Mutating a minibinder against an archaeal VapC ribonuclease

The target is VapC, a ribonuclease from Archaea. Its binding site is mostly helical, a patch of aromatic and small nonpolar side chains bordered by many acidic ones. All structures and binding effects described here are computed, and none has been measured.

The target sequence is: MTDGAEVPEKIVFDAEPLIAYFCNEPGSDTVETYVDAVEGAADGYISAITLAEIHYIVRSIDGEERADAVVDVLEESGIRRVDTEQTWVSAADFKFRCSPALGDAFALGTAAHVDGMLLVGADDDYDDITDVPITRFRTEPR

The starting binder, 77 residues long, is: MKKDYLKLFFEIYQEAASKPDVKVSDVEEAAERFEREYRRLLSEVSGNEEDLRILRRDAKIARKLLKALKKKLKKKE

The binder's third helix supplies most of the initial contacts. Its I61 and L65 cover target Y21, F22, A69 and V73, while its lysines pair with target E32, D36, E39, D72 and E76. From the first helix, F10 and Q14 meet the target around E65. Mutations always refer to the binder, and each variant is compared with the template, the best design up to that point.

With L6R+F10A+R53W+K71G installed, the binder is predicted to be far inferior. In the template, L6 grazes target F22, F10 rests against target E65, R66 and A69, R53 lies on target D29, and K71 forms a salt bridge with target E76. The variant has no reliable pose. Losing an aromatic ring and a charge pair could both matter, but no single mutation can be blamed.

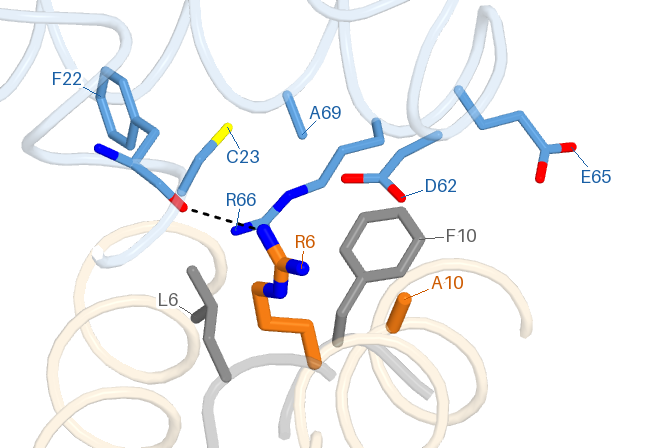
L6R and F10A near target F22, E65, R66 and A69, with old side chains in gray, new ones in orange and target residues in blue. Dashes in these pictures mark polar contacts in a single prediction; the text counts only contacts that most of the models share.

Should I54V be made, predicted recognition of the target stays about the same. Isoleucine in the third helix sits against target N24, which the shorter valine only brushes. That contact seems to contribute little, and the template is kept.

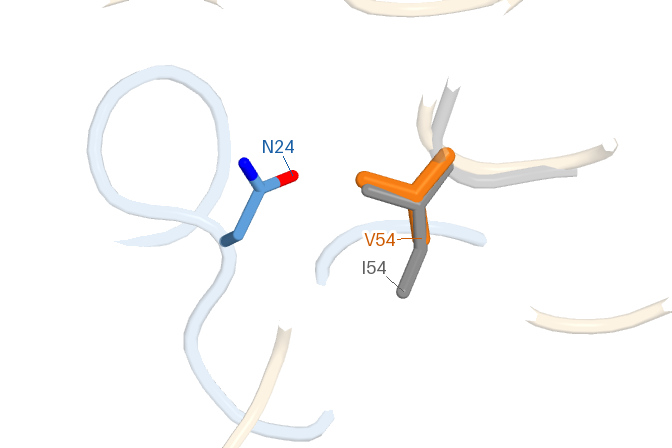
I54V beside target N24.

Predicted affinity improves after L69G. Neither leucine nor glycine at this third-helix position makes a lasting target contact, and elsewhere binder R57 stops packing against target Y21. The contacts do not explain the gain, which is unexpected because glycine usually destabilizes helices. This variant becomes the template.

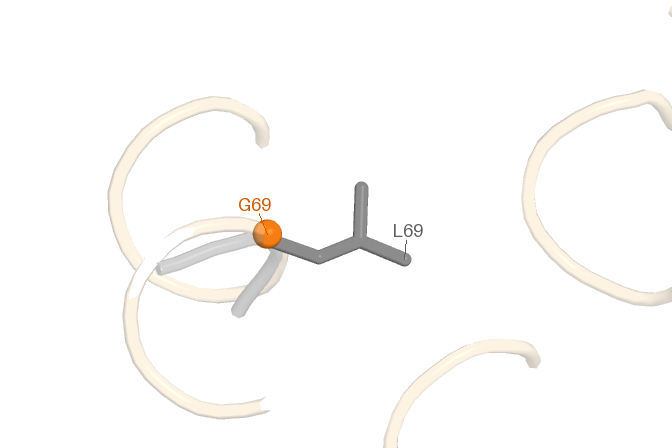
L69G, with no target residue close enough to draw.

For Q14F, the computed verdict is a gain. In the template, the glutamine only skims target E65, whereas phenylalanine packs against both E65 and A69. A flat, nonpolar ring probably suits the alanine methyl group and the hydrocarbon stem of the glutamate. The mutation is carried forward.

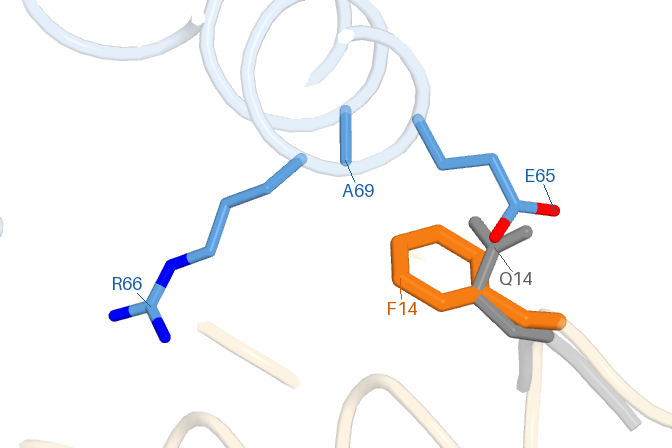
Q14F beside target E65, R66 and A69.

D4Y+F10P+K60R+K71R gives a far weaker binder in the model. The loop residue D4 gives up its salt bridge to target R66 for a tyrosine that hardly reaches target C23. P10 still touches target R66, but both it and F14 lose target A69. R60 pairs with target E32 but no longer D36, while R71 retains the bridge to target E76. Proline may distort the first helix, although its effect cannot be separated from the lost charge pairs.

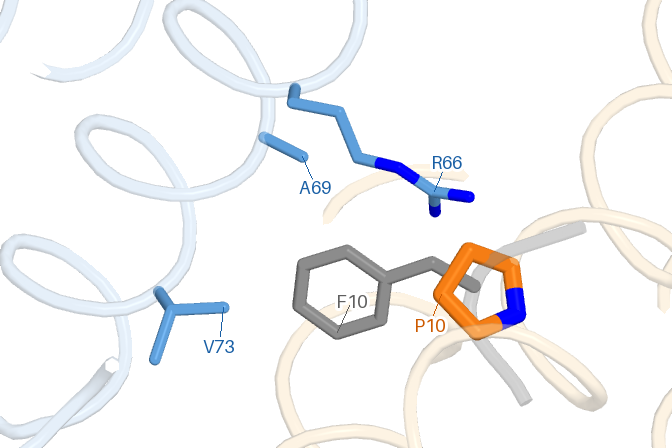
F10P near target R66, A69 and V73.

If D4W+F14N+I61F+K64Y is introduced, modelled recognition deteriorates sharply. W4 abandons the salt bridge to target R66, and N14 retains only a faint touch on target E65. F61 covers the same target residues as isoleucine, namely Y21, F22 and V73. Y64 replaces a salt bridge to target E39 with a hydrogen bond and loses hydrogen bonds to target Y21 and S77. Reduced packing and charge pairing plausibly share the cost.

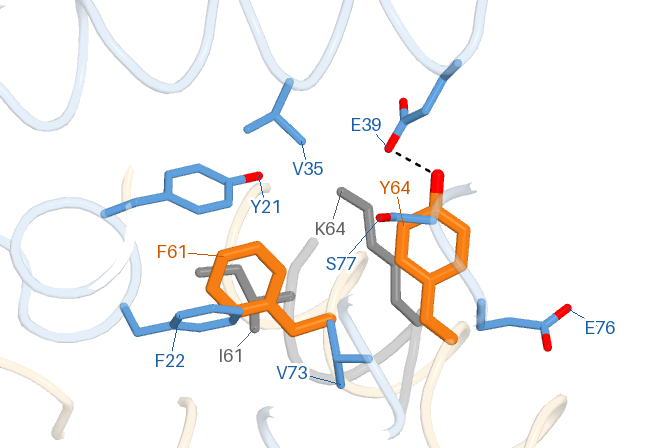
K64Y and I61F among target Y21, F22, E39, V73, E76 and S77.

Expected affinity falls steeply after F14W+K60N+A68T+K71N. The pose shifts, and W14 leaves target E65 and A69 to lie marginally against E76. The asparagines cannot replace the salt bridges of K60 to target E32 and D36, or of K71 to target E76. Instead, N60 hydrogen-bonds to the backbone of target F22, and N71 to target E39. Position 68, previously resting on target E76, also reaches E39 and S77 as threonine. The lost charges may have helped hold the helix in register.

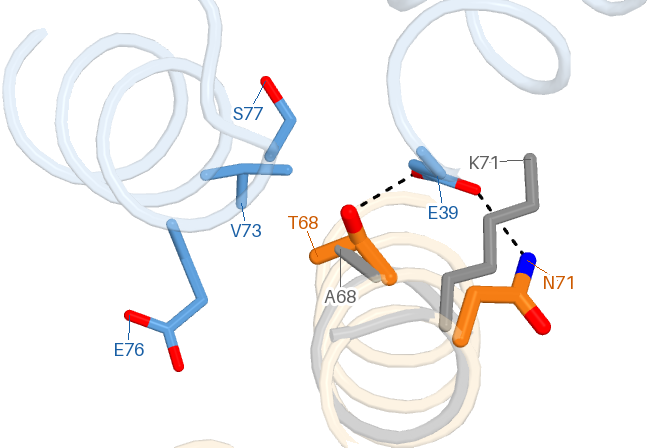
A68T and K71N near target E39, V73, E76 and S77, with the old binder laid onto the new pose.

K7R is computed to be neutral. The first-helix lysine barely meets target R66. Arginine gains a salt bridge to target D62 but puts its positive charge close to R66, so attraction and repulsion may cancel. The template is unchanged.

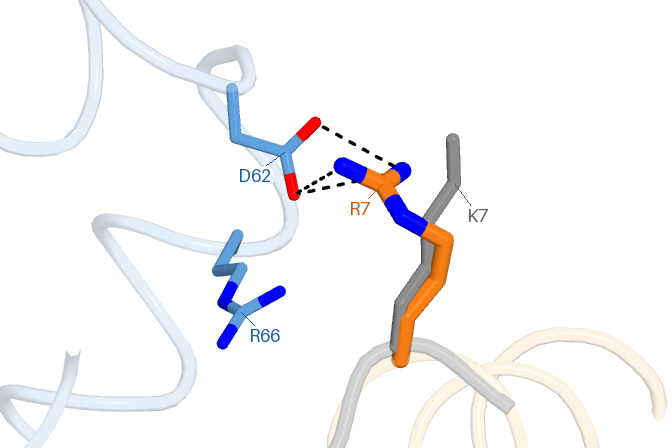
K7R near target D62 and R66.

With F14Y in place, the binder is predicted to be inferior. Tyrosine packs on target E65 and A69 just as phenylalanine does, so the contacts alone do not account for the loss. Its hydroxyl may be costly to accommodate without a good hydrogen-bonding partner.

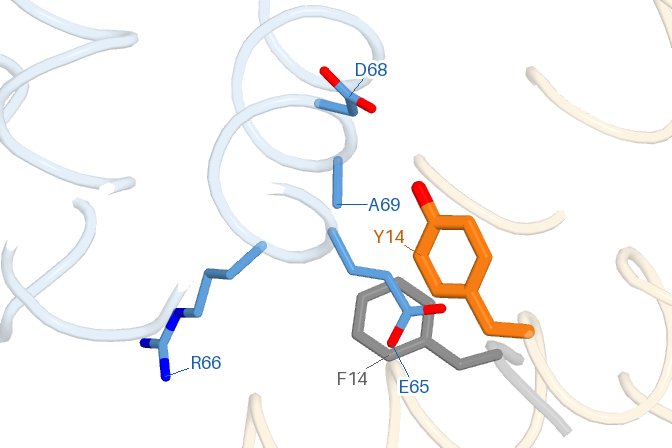
F14Y beside target E65, R66, D68 and A69.

Should K72M be made, recognition is expected to continue essentially unaltered. The third-helix lysine forms a salt bridge with target D72, which methionine scarcely touches. This pair appears dispensable, perhaps because water competes for it at the interface edge. The template retains lysine.

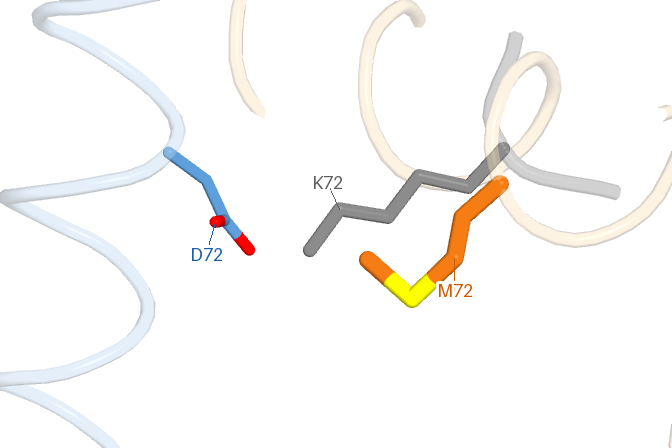
K72M beside target D72.

Modelled affinity is reduced by F14N alone. The small polar amide loses target A69 and makes only slight contact with E65. Together with the glutamine and tyrosine results, this suggests that the position prefers a sizeable, wholly nonpolar side chain.

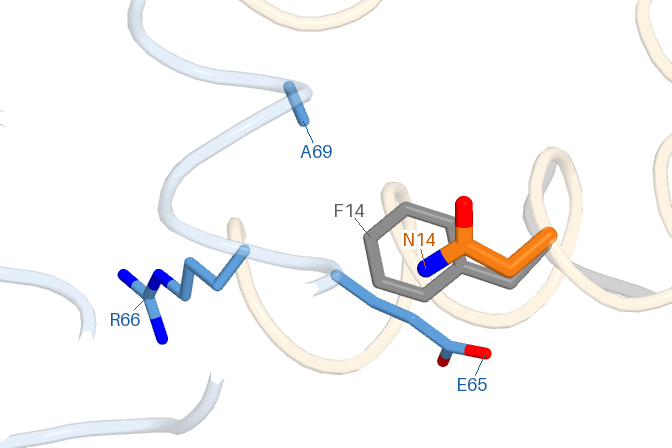
F14N near target E65, R66 and A69.

For R53K+D58S+L66F+K67R, all in the third helix, the prediction is a gain. Where R53 only brushes target N24, S28 and D29, K53 packs against D29 and forms a salt bridge with it. S58 lightly touches target N24, where aspartate made no steady contact, and removes a negative charge near an acidic surface. Position 66 stays off the target, and R67 preserves the packing and salt bridge with target E76. Elsewhere, binder F14 gains target R66, and binder R57 trades its hydrogen bond to the backbone of target Y21 for bonds to N24 and S28. Better charge matching is a plausible cause, but no mutation is isolated. All four enter the template.

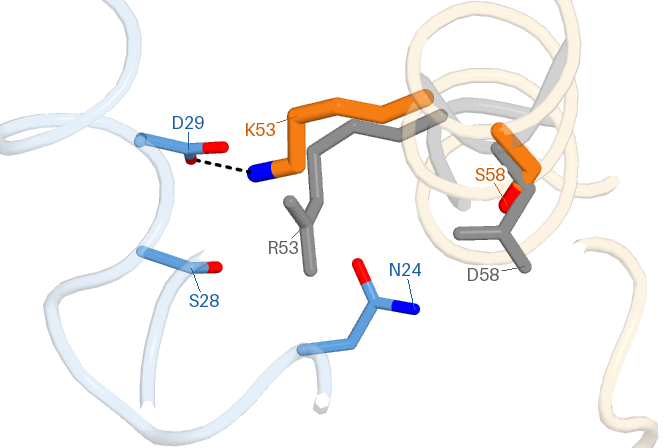
R53K and D58S near target N24, S28 and D29.

The binder carrying A17M is predicted to be equivalent. Neither residue at this first-helix position engages the target steadily. Binder L65 gains packing on target V73 without evident benefit, and the mutation is not adopted.

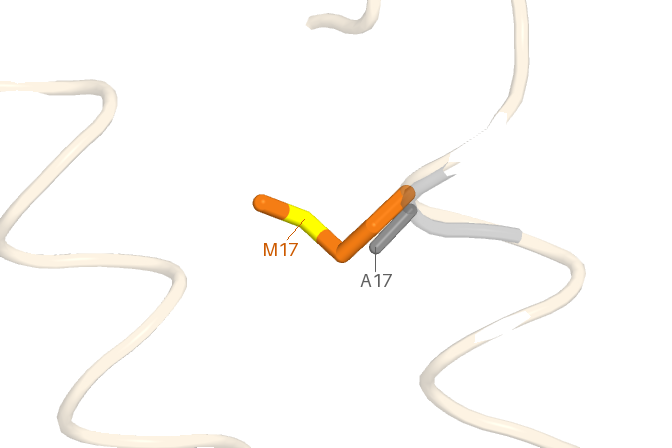
A17M, with no target residue near enough to be shown.

If A68S is made, computed recognition is much as before. Both small side chains only graze target D72 and E76, so the added hydroxyl apparently finds nothing useful to do. Alanine stays.

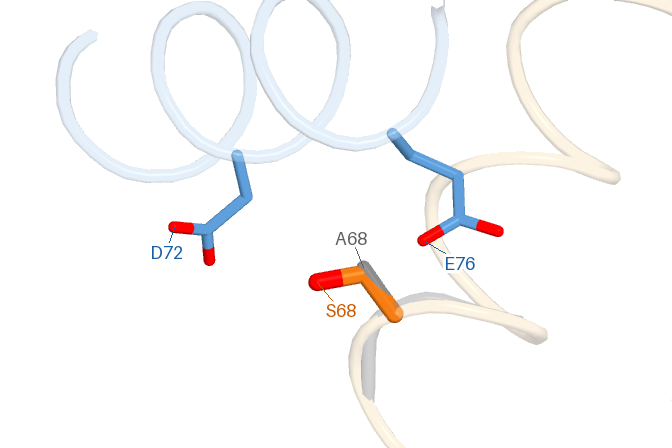
A68S near target D72 and E76.

Predicted affinity is unchanged by S43K. This second-helix position makes no stable target contact as either residue, so the extra positive charge is probably too remote to help. The template stands.

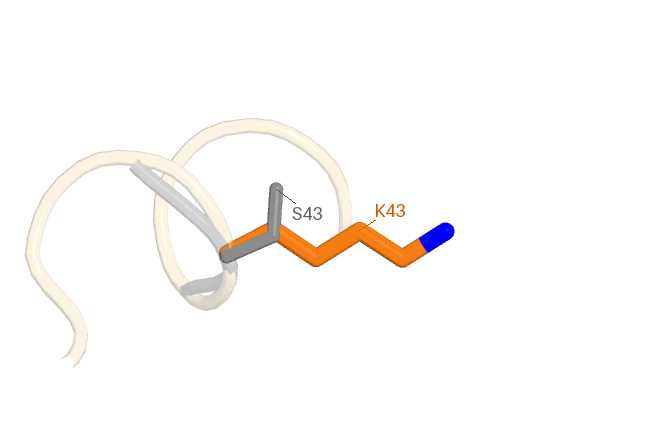
S43K, with no target residue within drawing range.

For R33K, the modelled verdict is neutral. The mutation conserves charge in the second helix, where neither side chain holds a contact with the target, and it is not kept.

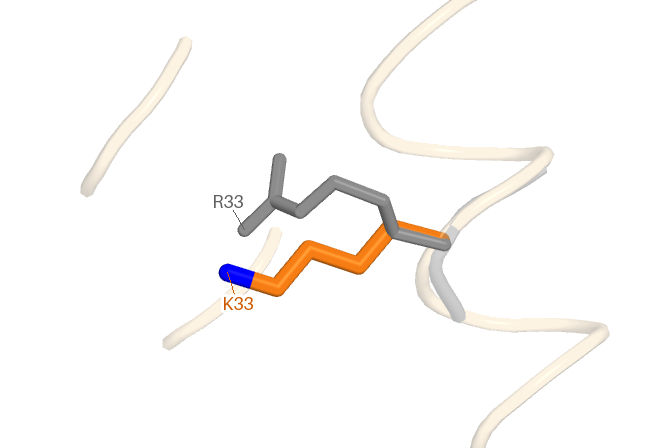
R33K, with no target residue close enough to appear.

The best design overall carries Q14F+R53K+D58S+L66F+K67R+L69G. It is predicted to bind far better than the starting design, and its interface is modelled with confidence.

Its sequence is: MKKDYLKLFFEIYFEAASKPDVKVSDVEEAAERFEREYRRLLSEVSGNEEDLKILRRSAKIARKLFRAGKKKLKKKE

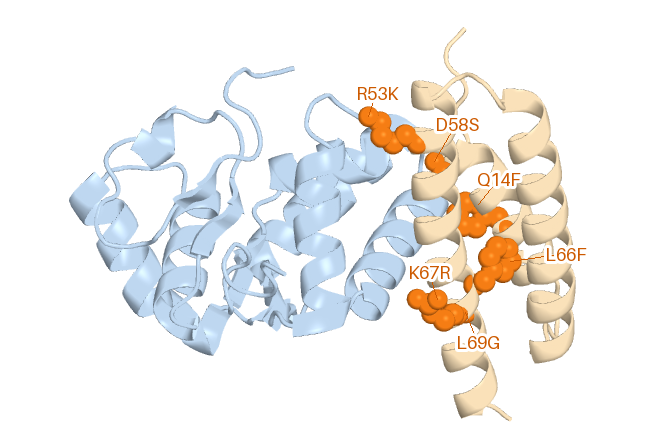
The whole final complex, with the target in pale blue, the binder in pale orange and side chains that differ from the start as orange spheres.

The predictions favor a nonpolar core bordered by complementary charges. Binder F10 and F14 cover the target around R66 and A69, while L6, I61 and L65 together cover target Y21, F22, A69 and V73. The clearest evidence concerns position 14, where phenylalanine outperforms glutamine, asparagine and tyrosine. Along the third helix, the favored design offers lysine or arginine at 53, 57, 60, 64, 67 and 71 to target D29, E32, D36, E39 and E76, and its D4 pairs with target R66. These roles rest on modelled contacts and combined mutations, so their individual weights are uncertain.

The predictions argue against polar side chains at binder position 14, and against combinations that strip away first-helix packing and salt bridges together. They tolerate the substitutions tried at 7, 17, 33, 43, 54, 68 and 72, and favor glycine over leucine at 69 for reasons the contacts do not reveal.